Shaping a nanobody against a Streptomyces DUF4873 protein

The starting design is a nanobody that sits across a helix and the neighbouring strands and loops of a DUF4873 domain-containing protein from Streptomyces. All structures and outcomes here come from computation, and no binding has been measured.

Target: MTTYDGPATVTAGGTEYEVTARLTSTSTEWYGSLDVPDGEAAWAIFNTDDHTLRIGDREASFVAQGAGTDMDIQGSGRPPFGS

Starting nanobody: EVQLVESGGGLVQAGESLRLSCAASGSIPPIYVIGWYRQPPGKQREGVAAIDSYDVTIYAESVKGRFAISKANAKNTVYLQMNSLRPEDTAVYYCKVAQRTSIYWGQGTQVTVSS

Modelled complex:
Amino acid sequence: MTTYDGPATVTAGGTEYEVTARLTSTSTEWYGSLDVPDGEAAWAIFNTDDHTLRIGDREASFVAQGAGTDMDIQGSGRPPFGS
Amino acid sequence: EVQLVESGGGLVQAGESLRLSCAASGSIPPIYVIGWYRQPPGKQREGVAAIDSYDVTIYAESVKGRFAISKANAKNTVYLQMNSLRPEDTAVYYCKVAQRTSIYWGQGTQVTVSS
């Protein structure tokens, strides 16, 4: 079980948004929440199907599970954090 | 697994109202976001409105004050009330559910607004 609390970048619709992520990974999944900077960024995430979360030089897809600036997410594939 | 069926579309005159329904079948998870998107003729699909499991709502600027999204949890159904319709609202309207690792789309329902 690994955690990450810090800055991250969301790419939605070809535009990058700086967010703060509070994430957890287990042996089978990764998930957590994003603190999205404003309503424009939250709308952009809602308005696109493909999102990636980047931390350092690693990135992974996720599914947004919320509609506001404090947004739950469920990760797809390998987490973009941890060892 | 979730299946989504939209209904309520049709042909209306500008200024009239329609109510779209998105009925979900299958297991409904406790955490989700469900939304309406539309694809106007010859354009890319765009977001219209969304509601999450905590009843937080968001709307495209072009529909604020005219459209209202709501849900009836007992029926596993989400509604889009569309008032003061304009020809620019003409599109195929789709519902989408995002939950956990999965995204599900409905087949779409046509809304046509004549002037």
């Amino acid at each position: 079980m690994t955690t990450y609390d810090g800055p991250a970048t969301v790419t939605a619709g070809g535009t990058e948004y700086e967010v703060t992520a509070r994430l957890t990974s287990t042996s089978t999944e990764w998930y957590g929440s994003l603190d999205v900077p404003d309503g424009e960024a939250a709308w952009a995430i809602f308005n696109t199907d493909d999102h990636t979360l980047r931390i350092g030089d690693r990135e992974a897809s996720f599914v947004a599970q919320g509609a506001g600036t404090d947004m739950d997410i469920q990760g797809s594939g390998r987490p973009p954090f941890g060892s | 697994e979730v299946q989504l069926v939209e209904s309520g579309g049709g042909l209306v005159q500008a200024g009239e109202s329609l109510r779209l329904s998105c009925a979900a079948s299958g297991s409904i998870p406790p955490i989700y976001v469900i939304g309406w998107y539309r694809q106007p003729p010859g354009k890319q699909r765009e977001g219209v409105a969304a509601i999450d499991s905590y009843d937080v709502t968001i709307y495209a600027e072009s529909v604020k004050g005219r459209f209202a999204i709501s849900k009836a949890n007992a029926k596993n159904t989400v509604y889009l009330q569309m008032n003061s319709l304009r020809p620019e609202d003409t599109a195929v309207y789709y519902c989408k559910v995002a939950q956990r690792t999965s995204i599900y789309w409905g087949q779409g329902t046509q809304v046509t607004v004549s002037s």

Numbering runs sequentially along each chain, without an antibody scheme. The binder's Tyr37, Ala50, Ile58 and Ala60 gather around the target's helical Trp43 and Phe46. Binder Ile31, Val33 and Asp52 line the target loop from Gln65 to Ala67. In CDR3, Lys96 and Arg100 form salt bridges with target Asp49 and Glu29 respectively, while Thr101 rests against target Gln74.

Every swap is in the binder, and each trial is compared with the baseline, the best design so far.

What do V33L and T101R do to affinity for the target?

Prediction: They raise it greatly, and both enter the baseline. Leu33 keeps valine's contacts with target Gln65 and Gly66 and reaches Ala67 too. Arg101 still lies against target Gln74, adding a salt bridge to Glu29 and a hydrogen bond to Thr28's backbone. Longer reach plausibly helps at both positions, though their contributions cannot be separated.

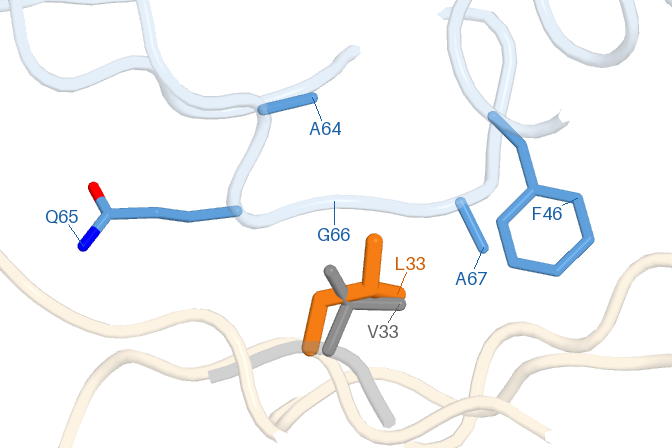
V33L beside target Gln65, Gly66 and Ala67, with the old side chain gray, the new one orange and target residues blue. Throughout, dashed lines are the polar contacts of just the one model drawn; the text follows the consensus of the predictions, so the two can differ.

Is the variant with I31D and K96Q worse at binding than the baseline?

Prediction: Yes, far worse, with no reliable placement on the target. Ile31 lay against target Gln65 and Asp72, so aspartate there could meet a like charge. Gln96 cannot keep lysine's salt bridge to target Asp49. Either change could be responsible.

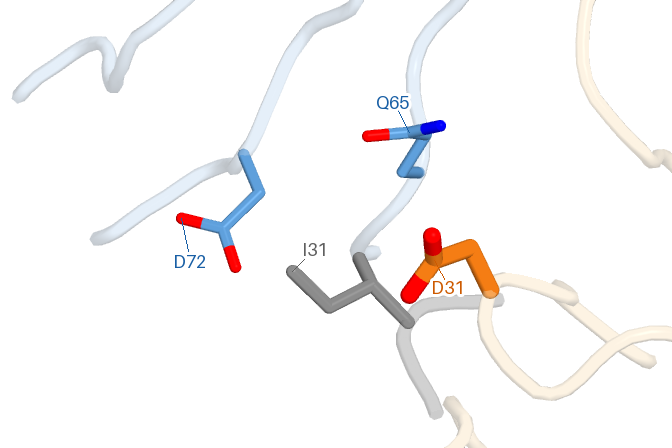
I31D with target Gln65 and Asp72.

With P29S, L33V, I58Q and R101I, is binding stronger or weaker?

Prediction: Much weaker. Val33 trades target Ala67 for Phe46. Gln58 hydrogen-bonds to the target's Ala67 backbone but gives up isoleucine's contact with Ala42 and Phe46. Ile101 loses arginine's links to target Thr28 and Glu29, while position 29 makes no lasting contact either way. The binder's Gly47 also loses its backbone hydrogen bond to target Asn47. These losses probably add up.

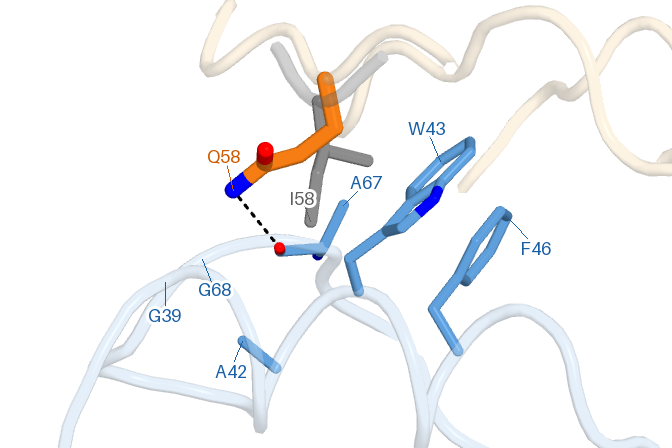
I58Q near target Trp43, Phe46 and Ala67.

How do Y54W and Y59F affect affinity?

Prediction: They leave it about unchanged, so the baseline stays. Trp54 settles against target Asp72, which tyrosine only grazed, and Phe59 skims target Trp43 just as tyrosine did. Both positions appear peripheral.

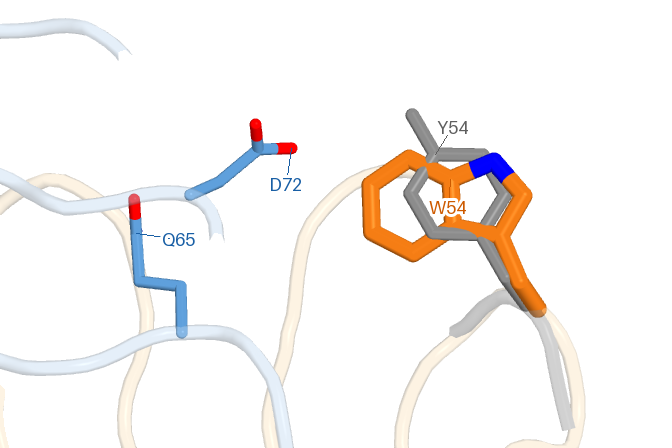
Y54W with target Gln65 and Asp72.

Does the R100G variant bind worse than the baseline?

Prediction: No, it binds better, and the swap is kept. Arginine's salt bridge to target Glu29 and contact with Gln74 disappear, but Gly100 makes a backbone hydrogen bond to target Gln65. Binder Leu33 also gains target Ala64, while Ile58 leaves Ala42. Glycine's small size and flexibility may let CDR3 fit more closely, outweighing the lost charge pair.

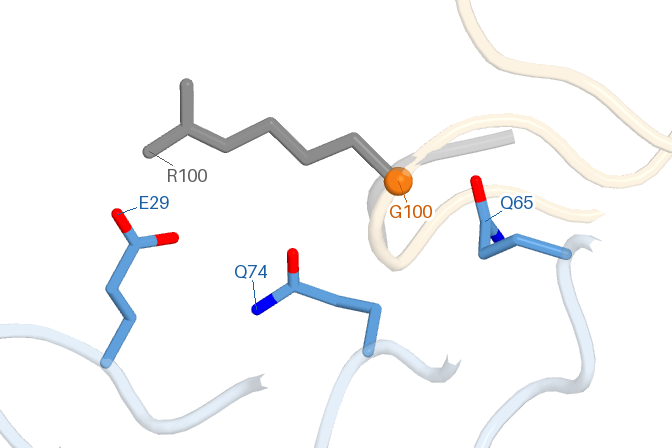
R100G among target Glu29, Gln65 and Gln74.

Do I58F and G100W make binding stronger or weaker?

Prediction: Much weaker, and the complex cannot be modelled with confidence. Ile58 fitted against target Trp43, Phe46 and Ala67, and Gly100 brought its backbone up to target Gln65. A large ring could crowd either spot.

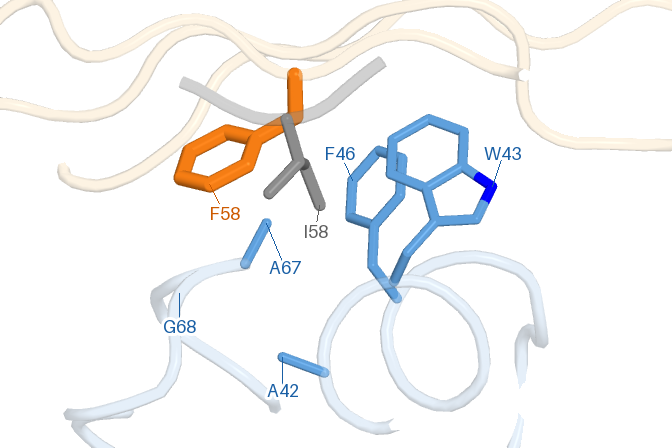
I58F beside target Trp43, Phe46 and Ala67.

What happens to affinity with I31Q and A50W?

Prediction: It drops sharply, and no dependable binding position emerges. Ile31 touched target Gln65, and Ala50 sat directly against target Phe46. Tryptophan may be too big for a space that suits a methyl group, though Gln31 could also contribute.

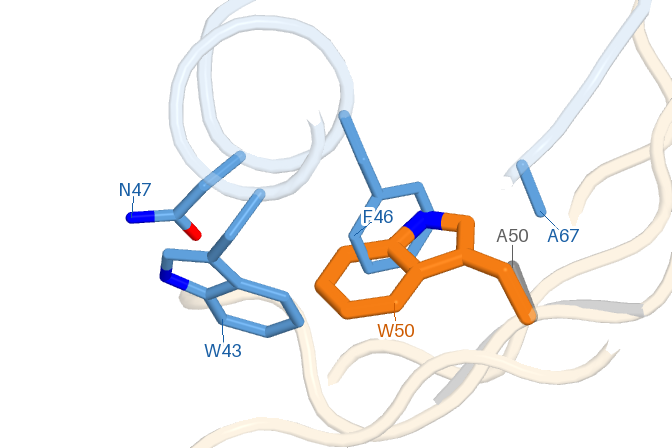
A50W near target Trp43 and Phe46, with the variant laid onto the earlier design's pose.

Is binding worse with P29S and V56I?

Prediction: No, it is better, and both swaps carry forward. Ile56 rests on target Ala67 as valine did, perhaps covering it more fully. Neither proline nor serine at 29 holds the target. Binder Ile31 picks up target Asp72 while Leu33 loses Ala64, so the contacts offer no clear explanation.

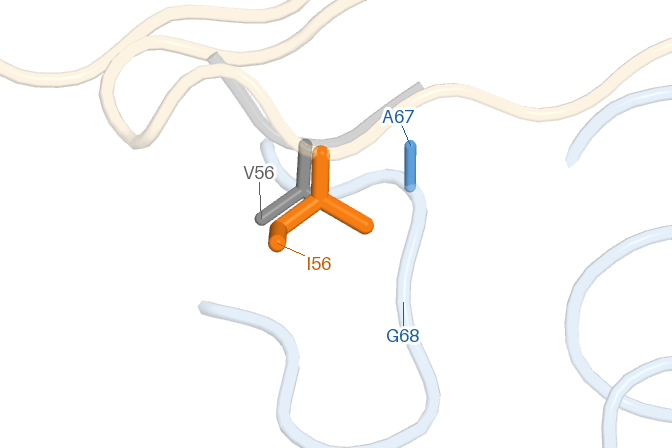
V56I with target Ala67 and Gly68.

Which describes binding with I56V and R101T, stronger or weaker?

Prediction: Weaker. Both swaps restore starting residues. Position 56 still meets target Ala67, and position 101 still meets target Gln74. The partners do not reveal the cause, although shorter side chains may cover them less well and threonine removes a positive charge.

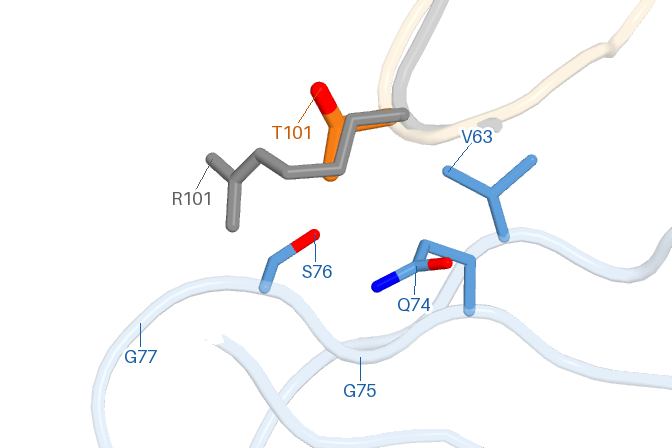
R101T near target Val63, Gln74 and Gly75.

What do Y32T and A50L do to affinity?

Prediction: They lower it greatly, leaving the nanobody's placement uncertain. Tyr32 only brushed target Gln65, whereas Ala50 lay against target Phe46. A second larger residue at 50 strengthens the suspicion of crowding, but neither was tried alone.

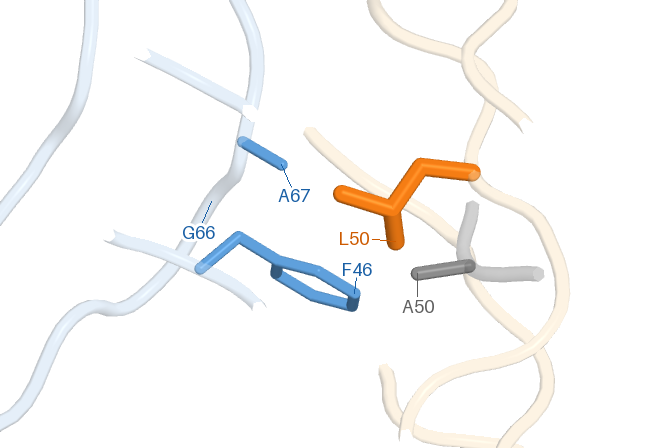
A50L beside target Phe46, Gly66 and Ala67.

Does I31K leave the nanobody worse at binding?

Prediction: No, it is about equivalent, and the baseline stays. Lysine keeps isoleucine's contact with target Asp72 and loses Gln65. Despite the opposite charges, no salt bridge appears.

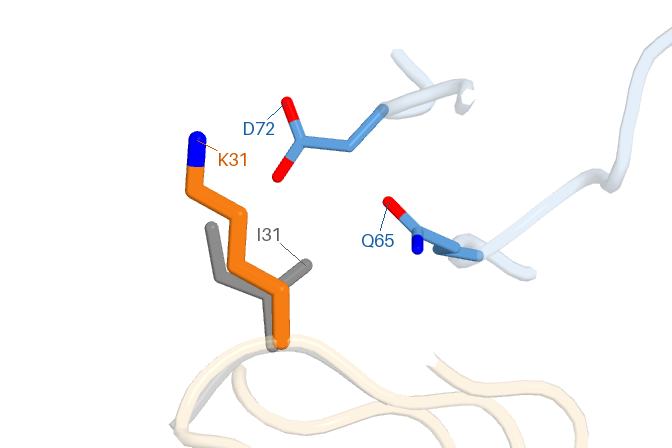
I31K with target Gln65 and Asp72.

Is binding stronger or weaker with I31K, Y32F, I34V and K96S together?

Prediction: Stronger, and all four join the baseline. Lys31 again touches target Asp72 without Gln65. Phe32 grazes target Gln65 as tyrosine did, position 34 stays off the target, and Ser96 drops what had become a faint contact with target Asp49. Since I31K alone made little difference, the other swaps or the combination presumably matter, but the contacts do not show how.

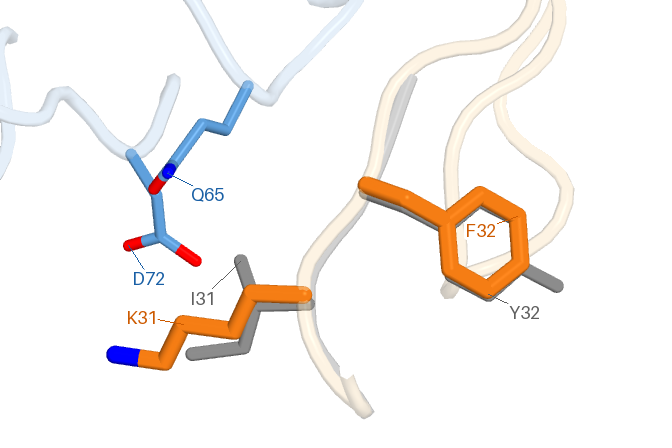
I31K and Y32F near target Gln65 and Asp72.

How does affinity respond to F32N and L33N?

Prediction: It falls steeply, and no trustworthy complex is found. Phe32 was marginal at the interface, but Leu33 covered target Gln65, Gly66 and Ala67. Polar asparagine may replace that nonpolar cover poorly, and losing the neighbouring ring could unsettle CDR1.

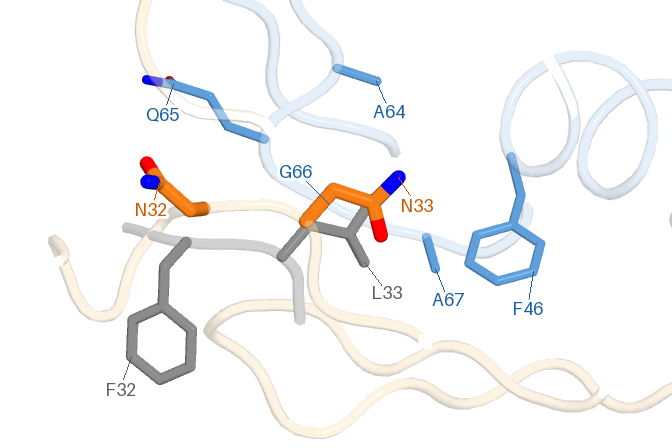
L33N and F32N by target Gln65, Gly66 and Ala67.

Is the variant with K31H and I58Y a worse binder than the baseline?

Prediction: Yes, far worse, with no settled position on the target. Lys31 touched target Asp72, and Ile58 nestled against target Trp43, Phe46 and Ala67. As with phenylalanine earlier, a ring at 58 may not fit, although His31 cannot be ruled out.

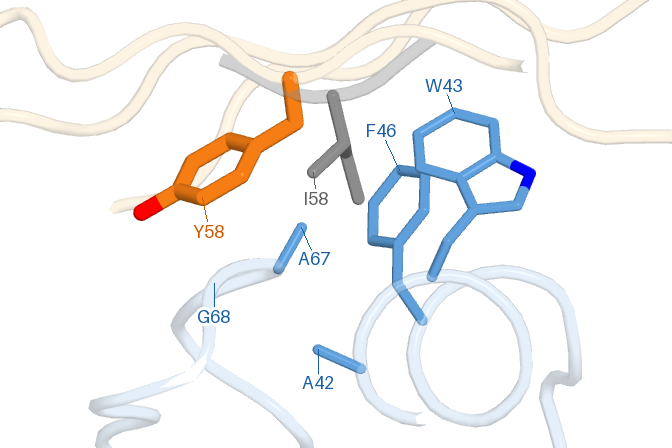
I58Y beside target Trp43, Phe46 and Ala67.

Does K31T give stronger or weaker binding?

Prediction: Weaker, even though threonine keeps target Asp72 and regains Gln65. Contacts alone do not explain this. Isoleucine and lysine performed alike here, so their larger hydrocarbon portions may matter more than charge.

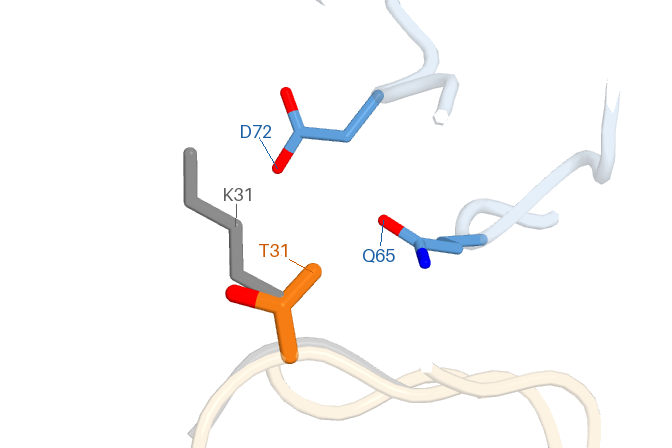
K31T with target Gln65 and Asp72.

What do G35I and S102T do to affinity?

Prediction: They lower it greatly. Ile35 presses against target Phe46, which glycine only skimmed, and binder Leu33 now touches it too. However, binder Tyr37 loses both its contact with Phe46 and its hydrogen bond to that residue's backbone, and binder Gly47 loses its bond to target Asn47. Position 102 grazes target Val63 either way. The added bulk at 35 probably wedges the framework away from the helix.

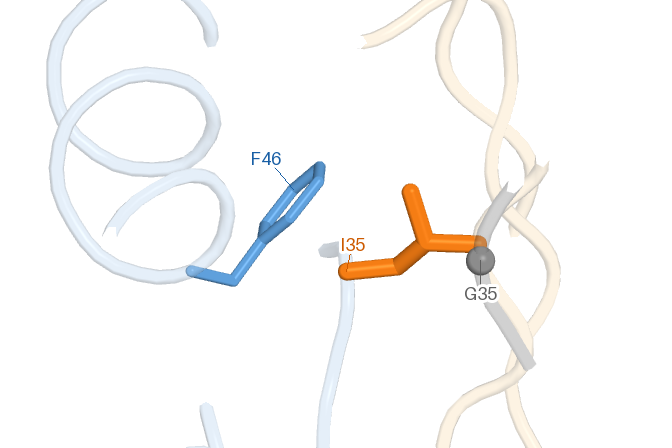
G35I next to target Phe46.

The best design overall is the variant from trial 12, which carries P29S, I31K, Y32F, V33L, I34V, V56I, K96S, R100G and T101R. It is predicted to bind far better than the start, with a confidently modelled interface.

Final nanobody: EVQLVESGGGLVQAGESLRLSCAASGSISPKFLVGWYRQPPGKQREGVAAIDSYDITIYAESVKGRFAISKANAKNTVYLQMNSLRPEDTAVYYCSVAQGRSIYWGQGTQVTVSS

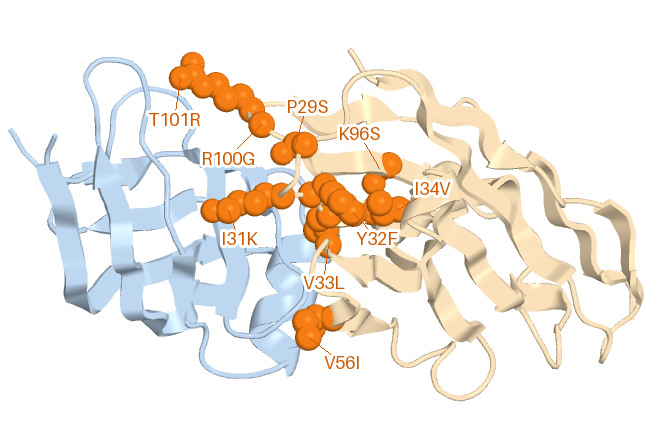
The whole final complex, with the target pale blue, the binder pale orange and side chains that differ from the start as orange spheres.

What does this target want from a binder?

At the target's Trp43, Phe46 and Asn47, the predictions favor a close fit: small binder residues at Gly35, Ala50 and Ala60, aliphatic Ile58, and hydrogen bonds from Tyr37 and the Gly47 backbone. Along the target's Gln65 to Ala67 loop, they favor nonpolar cover from binder Leu33 and Ile56, with Asp52 bonding to the Ala67 backbone and Gly100 using its own backbone to hold Gln65. Binder position 31 suits lysine or isoleucine beside target Asp72. Position 101 suits arginine, which in the final model lies along target Gln74 and hydrogen-bonds to Thr28's backbone.

The predictions argue against bulk at binder positions 35, 50 and 100, rings or glutamine at 58, asparagine at 33 and threonine at 31. Only the last was tested alone, so the other warnings are less certain. They also favor overall fit above any one charge pair, since the final design keeps neither of the starting salt bridges.